Fitting an antibody Fv to a bacterial rhodanese domain

The surface this antibody Fv covers is mostly helical, with exposed aromatic and leucine side chains among charged residues. It belongs to the rhodanese domain of the tRNA sulfurtransferase from Vibrio vulnificus. All structures and binding outcomes here are computed predictions, and none has been measured.

The target sequence is: IEEHAVVLDIRSPDEEDDSPLEIDGVEVKHIPFYKLSTQFGDLDQSKTYLLYCARGVMSRLQALYLQEQGFNNVKVYRP

The starting Fv is: VH: QVQLVQSGAEVKKPGASVKVSCKASGYTSTFRLAHWVRQAPGQGLEWMGYILSKSDLIKYNEKFKGKATMTSDTSASTAYMELSSLRSDDTAVYYCARLNPKHLSLLYWGQGTTVTVSS VL: DIVMTQSPSTLSASVGDRVTITCKASQSVYEVLAWYQQKPGKAPKLLISDADKLASGVPSRFSGSGSGTEFTLTISSLQPDDFATYFCQQGYGIPWTFGQGTKLEIK

A model of the two together, with the target as the first chain:
């Protein structure tokens, strides 16, 4: 994981509550997938964000949406 | 400003196939994500799935797996949906749609393509 | 699948009336709920996204509210142009699903 990378947990609030995500030495932020397109631009754009969901399908779709909007600091997280 | 123009109405016999096209016009030369929605006569709307052009990212409503095949041609800004082994209950209007990237809702809709399956 | 149930199925009202249509989800869809208007022979038109966000160009007499499992679409002063069928749609879970529709008839 890149030194300045942040993991974005894009799961629903209920999924987060049921299985909190913690990764030693990695900052984790929580933005549900349905709020990403309106909130991603407010994040520190000097950092790279790795999108996490349980199976990776939603993460891939959302990363592509953000890249289409012109954000290049987003990738998919796979443990 | 984005407009989705679909191919014209089709009349088919049972067992045939049909391929509906959906071309984006206006300022987008890349038709990246197309949703497909059907509406049987006198009925509500059913989401069939989406396809992201230039990608293997395709999601079908399980109800339509094996019936529908979605493809795209990015160079033509066109999405396609093929229906196979047509039956009379496949008679419907088929819409393509594109969401506003800011919201998870369908903002742009094609005019619809009526597919009629009769003997 | 998340089942979306609208009520009523048919509604008759007069010009100038306040009209409310409800939509209930079988499980929480948070705010990921859209409303569409459809006139005969035409494609649906987006009215509301994210439960309460009015789409561009939609008259302000339309409004939406709700979250979780219960949502409403309100037309504050019904106009003749509002004769149509209205659908709710959740975009939270796959497959996306629509309500069965509410036909609004104007006297």
């Amino acid at each position: 994981i890149e030194e300045h990378a942040v993991v974005l947990d894009i799961r629903s609030p209920d999924e987060e509550d049921d299985s909190p995500l913690e990764i030693d030495g990695v900052e984790v932020k929580h933005i549900p997938f349905y709020k990403l397109s309106t909130q991603f631009g407010d994040l520190d754009q000097s950092k790279t964000y790795l999108l996490y969901c349980a199976r990776g399908v939603m993460s891939r779709l959302q990363a592509l949406y953000l890249q289409e909007q012109g954000f290049n600091n987003v990738k998919v997280y796979r443990p | 400003q984005v407009q989705l123009v679909q191919s014209g109405a089709e009349v088919k016999k049972p067992g045939a196939s049909v391929k509906v096209s959906c071309k984006a016009s206006g300022y987008t030369s890349t038709f990246r994500l197309a949703h497909w929605v059907r509406q049987a006569p006198g009925q509500g709307l059913e989401w069939m799935g989406y396809i992201l052009s230039k990608s293997d990212l395709i999601k079908y409503n399980e109800k339509f797996k094996g019936k529908a095949t979605m493809t795209s041609d990015t160079s033509a800004s066109t999405a396609y949906m093929e229906l196979s082994s047509l039956r009379s209950d496949d008679t419907a209007v088929y819409y393509c749609a594109r969401l506003n990237p800011k919201h998870l809702s369908l903002l742009y809709w094609g005019q619809g393509t009526t597919v009629t399956v009769s003997s | 699948d998340i089942v979306m149930t609208q009520s009523p199925s048919t509604l008759s009202a007069s010009v100038g009336d306040r009209v409310t249509i409800t939509c209930k989800a079988s499980q929480s869809v948070y705010e990921v709920l859209a409303w569409y208007q459809q006139k005969p022979g035409k494609a649906p038109k987006l009215l509301i996204s994210d439960a309460d966000k009015l789409a561009s160009g939609v008259p302000s007499r339309f409004s939406g509210s709700g979250s979780g499992t219960e949502f409403t679409l309100t037309i504050s002063s019904l106009q003749p142009d509002d004769f149509a069928t209205y659908f709710c749609q959740q975009g939270y879970g796959i497959p996306w699903t629509f309500g069965q529709g509410t036909k609004l008839e104007i006297k």

Residues are numbered sequentially along each chain, not by an antibody convention. At the start, light-chain Tyr30, Glu31, Val32 and Tyr92 gather with heavy-chain Leu104 around target Tyr34. The heavy chain also covers Leu61, Leu64 and Tyr65 on a target helix, flanked by salt bridges from heavy-chain Asp56 to target Arg60 and from heavy-chain Arg32 to target Glu68.

The first mutant combines heavy-chain L104W with light-chain Y30V, E31W and Y92I. As long as these are included, the binder is predicted to fall far short of the starting design. All four original residues touch target Tyr34, and the tyrosines also hydrogen-bond to target Asp14 and Ser12. The mutant cannot be placed reliably, perhaps because removing two rings and adding two larger ones elsewhere spoils the fit around this patch.

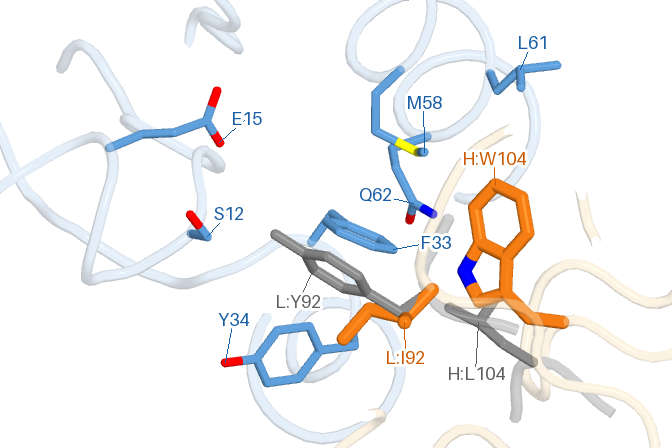
Heavy-chain L104W and light-chain Y92I near target Ser12, Phe33 and Tyr34, with old side chains gray, new ones orange and target residues blue. The close-ups each come from a single predicted structure, whose polar contacts are dashed; only those that persist from model to model count as bonds in the text.

Once heavy-chain L33S, S55W, D56Y and P101S are in the sequence, predicted affinity is far lower, and no dependable pose emerges. The mutations remove a leucine that lies against target Tyr65, the charge that pairs with target Arg60, and a proline whose backbone bonds to target Ser37. Any of these losses could contribute.

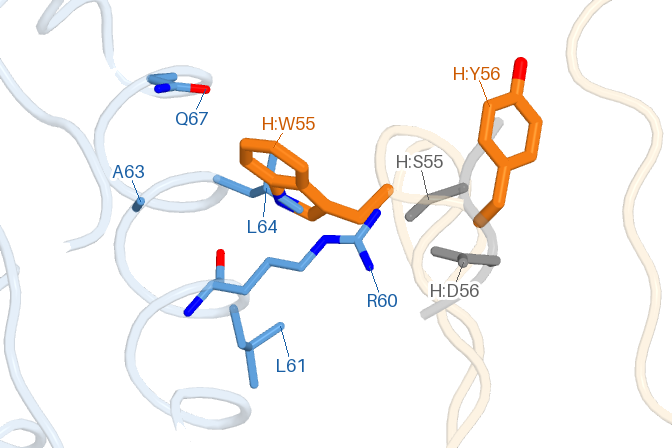
Heavy-chain S55W and D56Y laid onto the starting pose, near target Arg60, Leu61 and Leu64.

Heavy-chain R32Y and L33F with light-chain Y30N and Y92S: a much worse binder in the prediction. Its placement is uncertain, but small polar residues probably cannot cover target Tyr34 as the light-chain tyrosines do. The heavy chain also gives up the charge facing target Glu68.

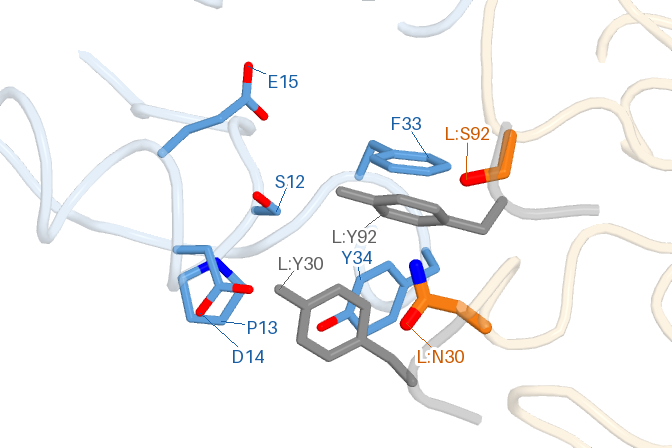
Light-chain Y92S and Y30N beside target Ser12, Asp14, Phe33 and Tyr34.

Introduce heavy-chain S55E and what you get is no clear shift in predicted binding. The serine has no lasting contact, whereas the glutamate makes a salt bridge and a backbone hydrogen bond with target Arg60. However, heavy-chain Asp56 loses its own bridge to that arginine, and some packing on target Leu61 and Ser12 disappears. The gains and losses appear to cancel, and the mutation is not kept.

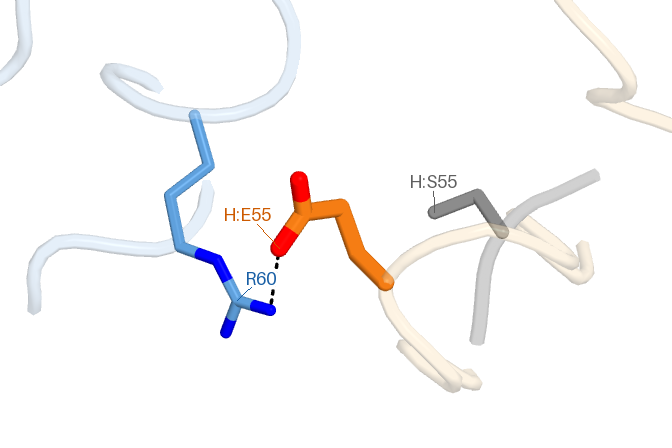
Heavy-chain S55E beside target Arg60.

With heavy-chain L99N included, the binder is expected to track the starting design closely. Asparagine rests against target Tyr65 as leucine does and adds a hydrogen bond, which may only repay the cost of taking an amide out of water. The starting design remains the best so far.

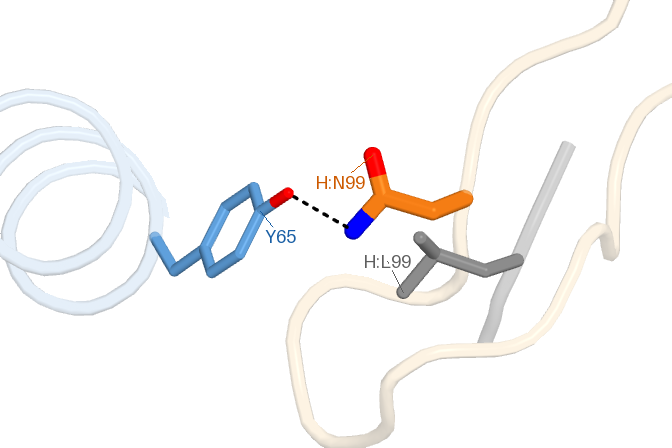
Heavy-chain L99N beside target Tyr65.

Once heavy-chain R32Y and K102P are in place, computed affinity is lower. Tyrosine cannot reproduce the salt bridge to target Glu68, and proline may distort the backbone through which the lysine bonds to target Ser37. Without a reliable pose, neither explanation can be checked.

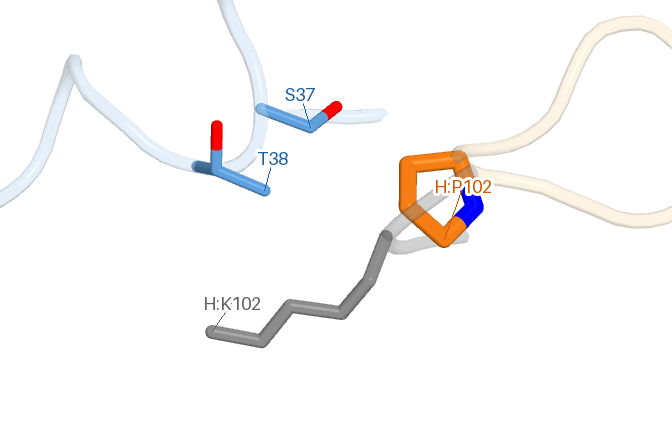
Heavy-chain K102P near target Ser37 and Thr38.

Heavy-chain R32F with light-chain E31R: a far weaker predicted binder, with no settled position on the target. The bridge to target Glu68 is again forfeited. The light-chain mutation reverses the charge of a residue touching target Tyr34, and may bring repulsion from neighbouring target Lys35.

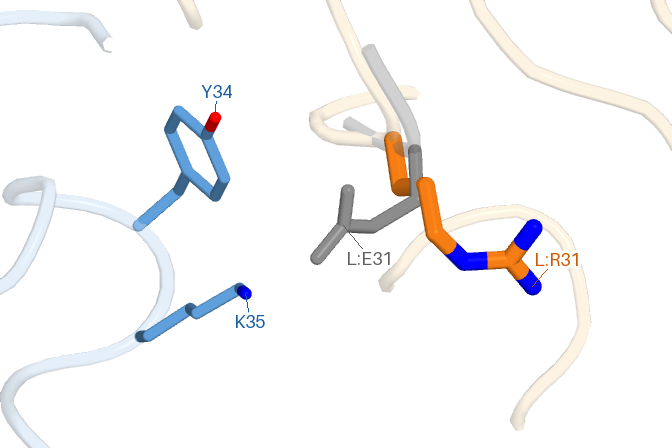
Light-chain E31R near target Tyr34 and Lys35.

Introduce heavy-chain F31H and L99Q, and modelled binding improves. The histidine lies against target Glu68, where the phenylalanine makes no steady contact. The glutamine only grazes target Tyr65, and light-chain Tyr92 loses its hydrogen bond to target Ser12. The histidine contact may outweigh these losses, but neither mutation is tested alone. Both are carried forward in the best design so far.

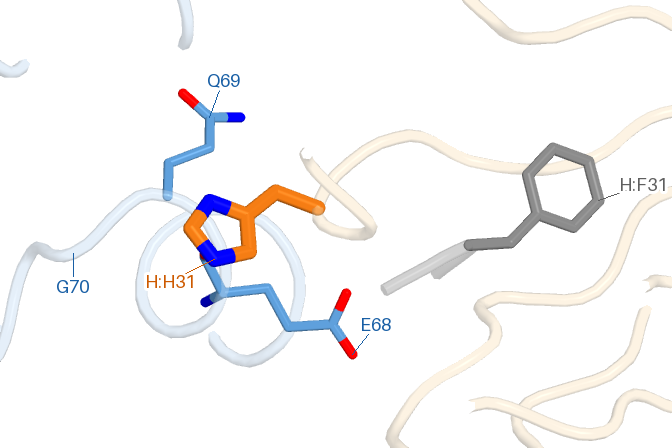
Heavy-chain F31H near target Glu68, Gln69 and Gly70, with the earlier binder laid onto the new pose.

As long as light-chain Y92F is included, the binder is predicted to outbind the best design so far. Phenylalanine keeps the same packing against target Ser12, Phe33 and Tyr34. Since the tyrosine has already lost its hydrogen bond, removing the hydroxyl plausibly avoids burying an unpaired polar group. The mutation is kept.

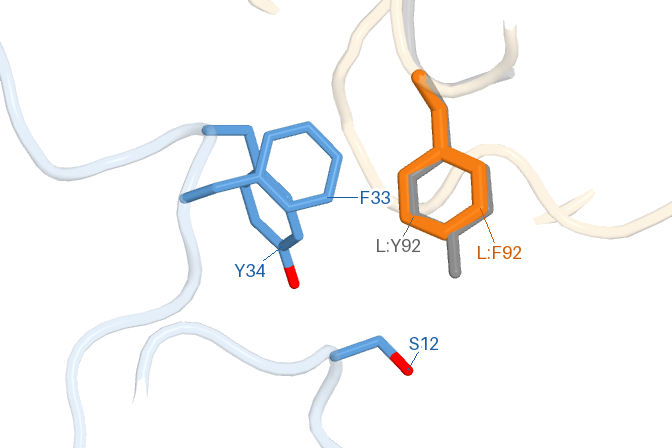
Light-chain Y92F beside target Ser12, Phe33 and Tyr34.

Once heavy-chain N100T is added, expected affinity is lower. The asparagine brushes target Tyr65, while threonine makes no consistent contact, and heavy-chain Leu52 and Leu57 come away from target Leu64. Heavy-chain Lys102 regains a backbone bond to target Ser37, but heavy-chain Lys59 approaches the like charge of target Arg55. These scattered changes suggest that this position influences how the heavy chain sits.

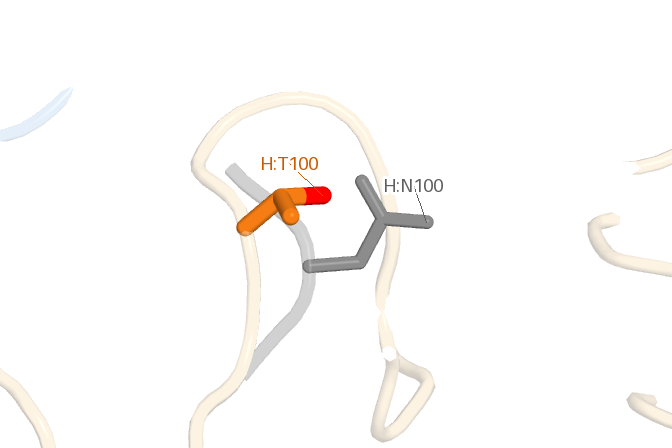
Heavy-chain N100T, with the earlier binder laid onto the new pose and no target residue near enough to draw.

Heavy-chain P101L and K102A: a worse binder by prediction. Beforehand, the proline skims target Ser37 and Tyr65, and the lysine rests on target Thr38. Both replacements meet target Tyr65, while heavy-chain Leu57 loses target Leu64. The new packing may fail to make up for that loss and for the rigidity proline gives the loop.

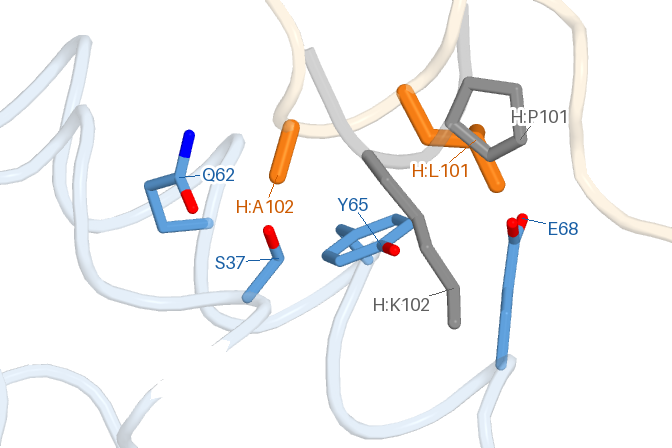
Heavy-chain P101L and K102A near target Ser37, Gln62 and Tyr65, with the earlier binder laid onto the new pose.

Introduce heavy-chain L52I and L57Y and what you get is a steep decline in predicted binding. Between them, the leucines cover target Leu61, Leu64, Tyr65 and Glu68. A differently branched side chain and a bulky ring may fit this helix poorly, although the mutant yields no trustworthy pose to show how.

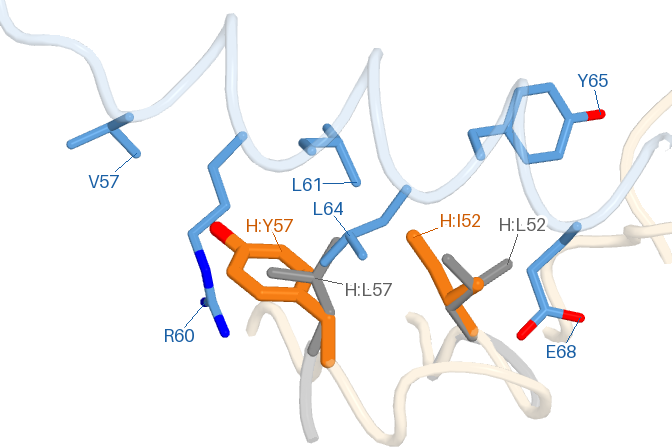
Heavy-chain L57Y and L52I laid onto the earlier pose, along target Leu61, Leu64 and Tyr65.

With heavy-chain L57I, K102A, H103L and S105Y included, the binder is expected to outbind the best design so far. The isoleucine keeps contact with target Leu61 and trades Leu64 for Arg60. The alanine leaves target Thr38 to settle against target Gln62 and Tyr65, with a backbone hydrogen bond to the glutamine. The new leucine only brushes target Ser37, and the new tyrosine finds no steady partner.

Heavy-chain Asn100 and Pro101 now lie against target Tyr65 and Leu61 respectively, while heavy-chain Leu33 and Leu52 release target Tyr65 and Leu64. The third heavy-chain binding loop seems to sit more closely on the helix. K102A also occurs in the weaker mutant containing P101L, so any benefit from it probably depends on its neighbours. All four mutations are carried forward.

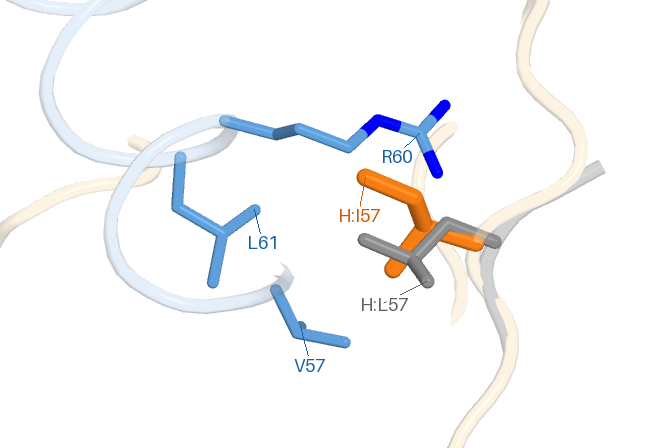
Heavy-chain L57I near target Val57, Arg60 and Leu61, with the earlier binder laid onto the new pose.

Once heavy-chain N100D and light-chain A55Q, F92L and I94E are in the sequence, modelled affinity is lower. Aspartate loses the asparagine's contact with target Tyr65, and heavy-chain Pro101 leaves target Leu61. The new leucine still reaches target Phe33 and Tyr34 but misses Ser12. Light-chain positions 55 and 94 make no steady contact before or after, so the lost packing is the likelier cause.

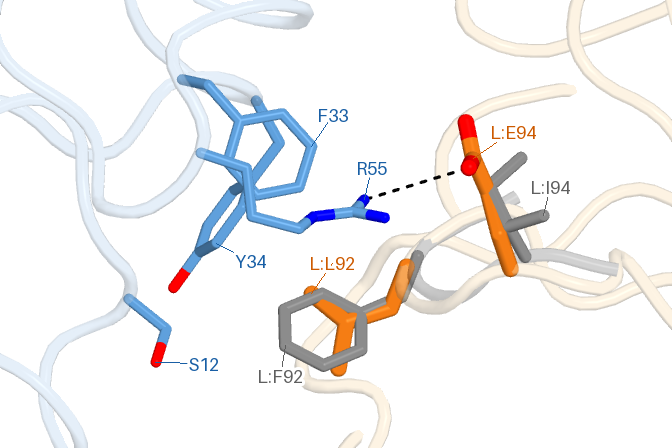
Light-chain F92L and I94E with target Ser12, Phe33, Tyr34 and Arg55.

Heavy-chain R32N, I57Y and N100I with light-chain Y30W: a far worse predicted binder. Tryptophan still covers target Pro13 and Tyr34 but lacks the hydrogen bond to target Asp14. Heavy-chain Tyr57 leaves target Arg60 and Leu61 to touch target Val57 and bond to target Arg55. The salt bridge to target Arg60 and the backbone bond to target Gln62 also vanish, and these losses together probably explain the drop. Heavy-chain Ile100 preserves contact with target Tyr65, and heavy-chain position 32 has no steady contact in either design.

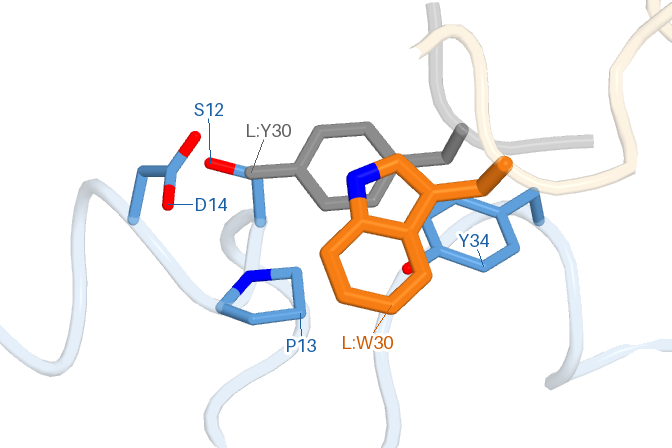
Light-chain Y30W beside target Ser12, Pro13, Asp14 and Tyr34.

The best design overall carries heavy-chain F31H, L57I, L99Q, K102A, H103L and S105Y, with light-chain Y92F. It is predicted to bind far better than the start, though confidence in its modelled interface is only moderate.

Its sequence is: VH: QVQLVQSGAEVKKPGASVKVSCKASGYTSTHRLAHWVRQAPGQGLEWMGYILSKSDIIKYNEKFKGKATMTSDTSASTAYMELSSLRSDDTAVYYCARQNPALLYLLYWGQGTTVTVSS VL: DIVMTQSPSTLSASVGDRVTITCKASQSVYEVLAWYQQKPGKAPKLLISDADKLASGVPSRFSGSGSGTEFTLTISSLQPDDFATYFCQQGFGIPWTFGQGTKLEIK

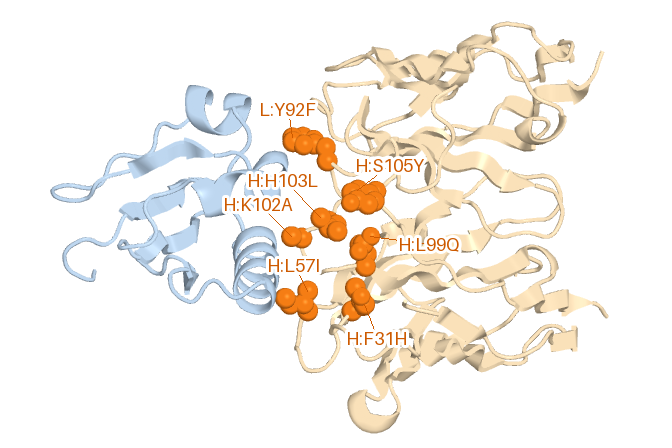
The whole final complex, with the target pale blue, the binder pale orange and side chains that differ from the start as orange spheres.

The predictions favor a binder that encloses target Phe33 and Tyr34 using heavy-chain Leu104 and light-chain Tyr30, Glu31, Val32 and Phe92. Phenylalanine at light-chain 92 is the only improvement isolated by a single mutation. Light-chain Tyr30 supplies a hydrogen bond to target Asp14, and light-chain Glu31 a negative charge for target Lys35.

Along the target helix from Arg60 to Tyr65, the favored heavy chain has an acid at 56, aliphatic side chains at 33 and 57, and a compact Asn100, Pro101 and Ala102 segment whose backbone bonds to target Gln62. A second acid for target Arg60 or an extra hydrogen bond to target Tyr65 brings no predicted gain. The predictions disfavor threonine at heavy-chain 100. Less certainly, because the evidence comes from combined mutations, they also argue against tyrosine at heavy-chain 57, replacing heavy-chain Arg32 or Pro101, a positive charge at light-chain 31, and losing the rings at light-chain 30 and 92.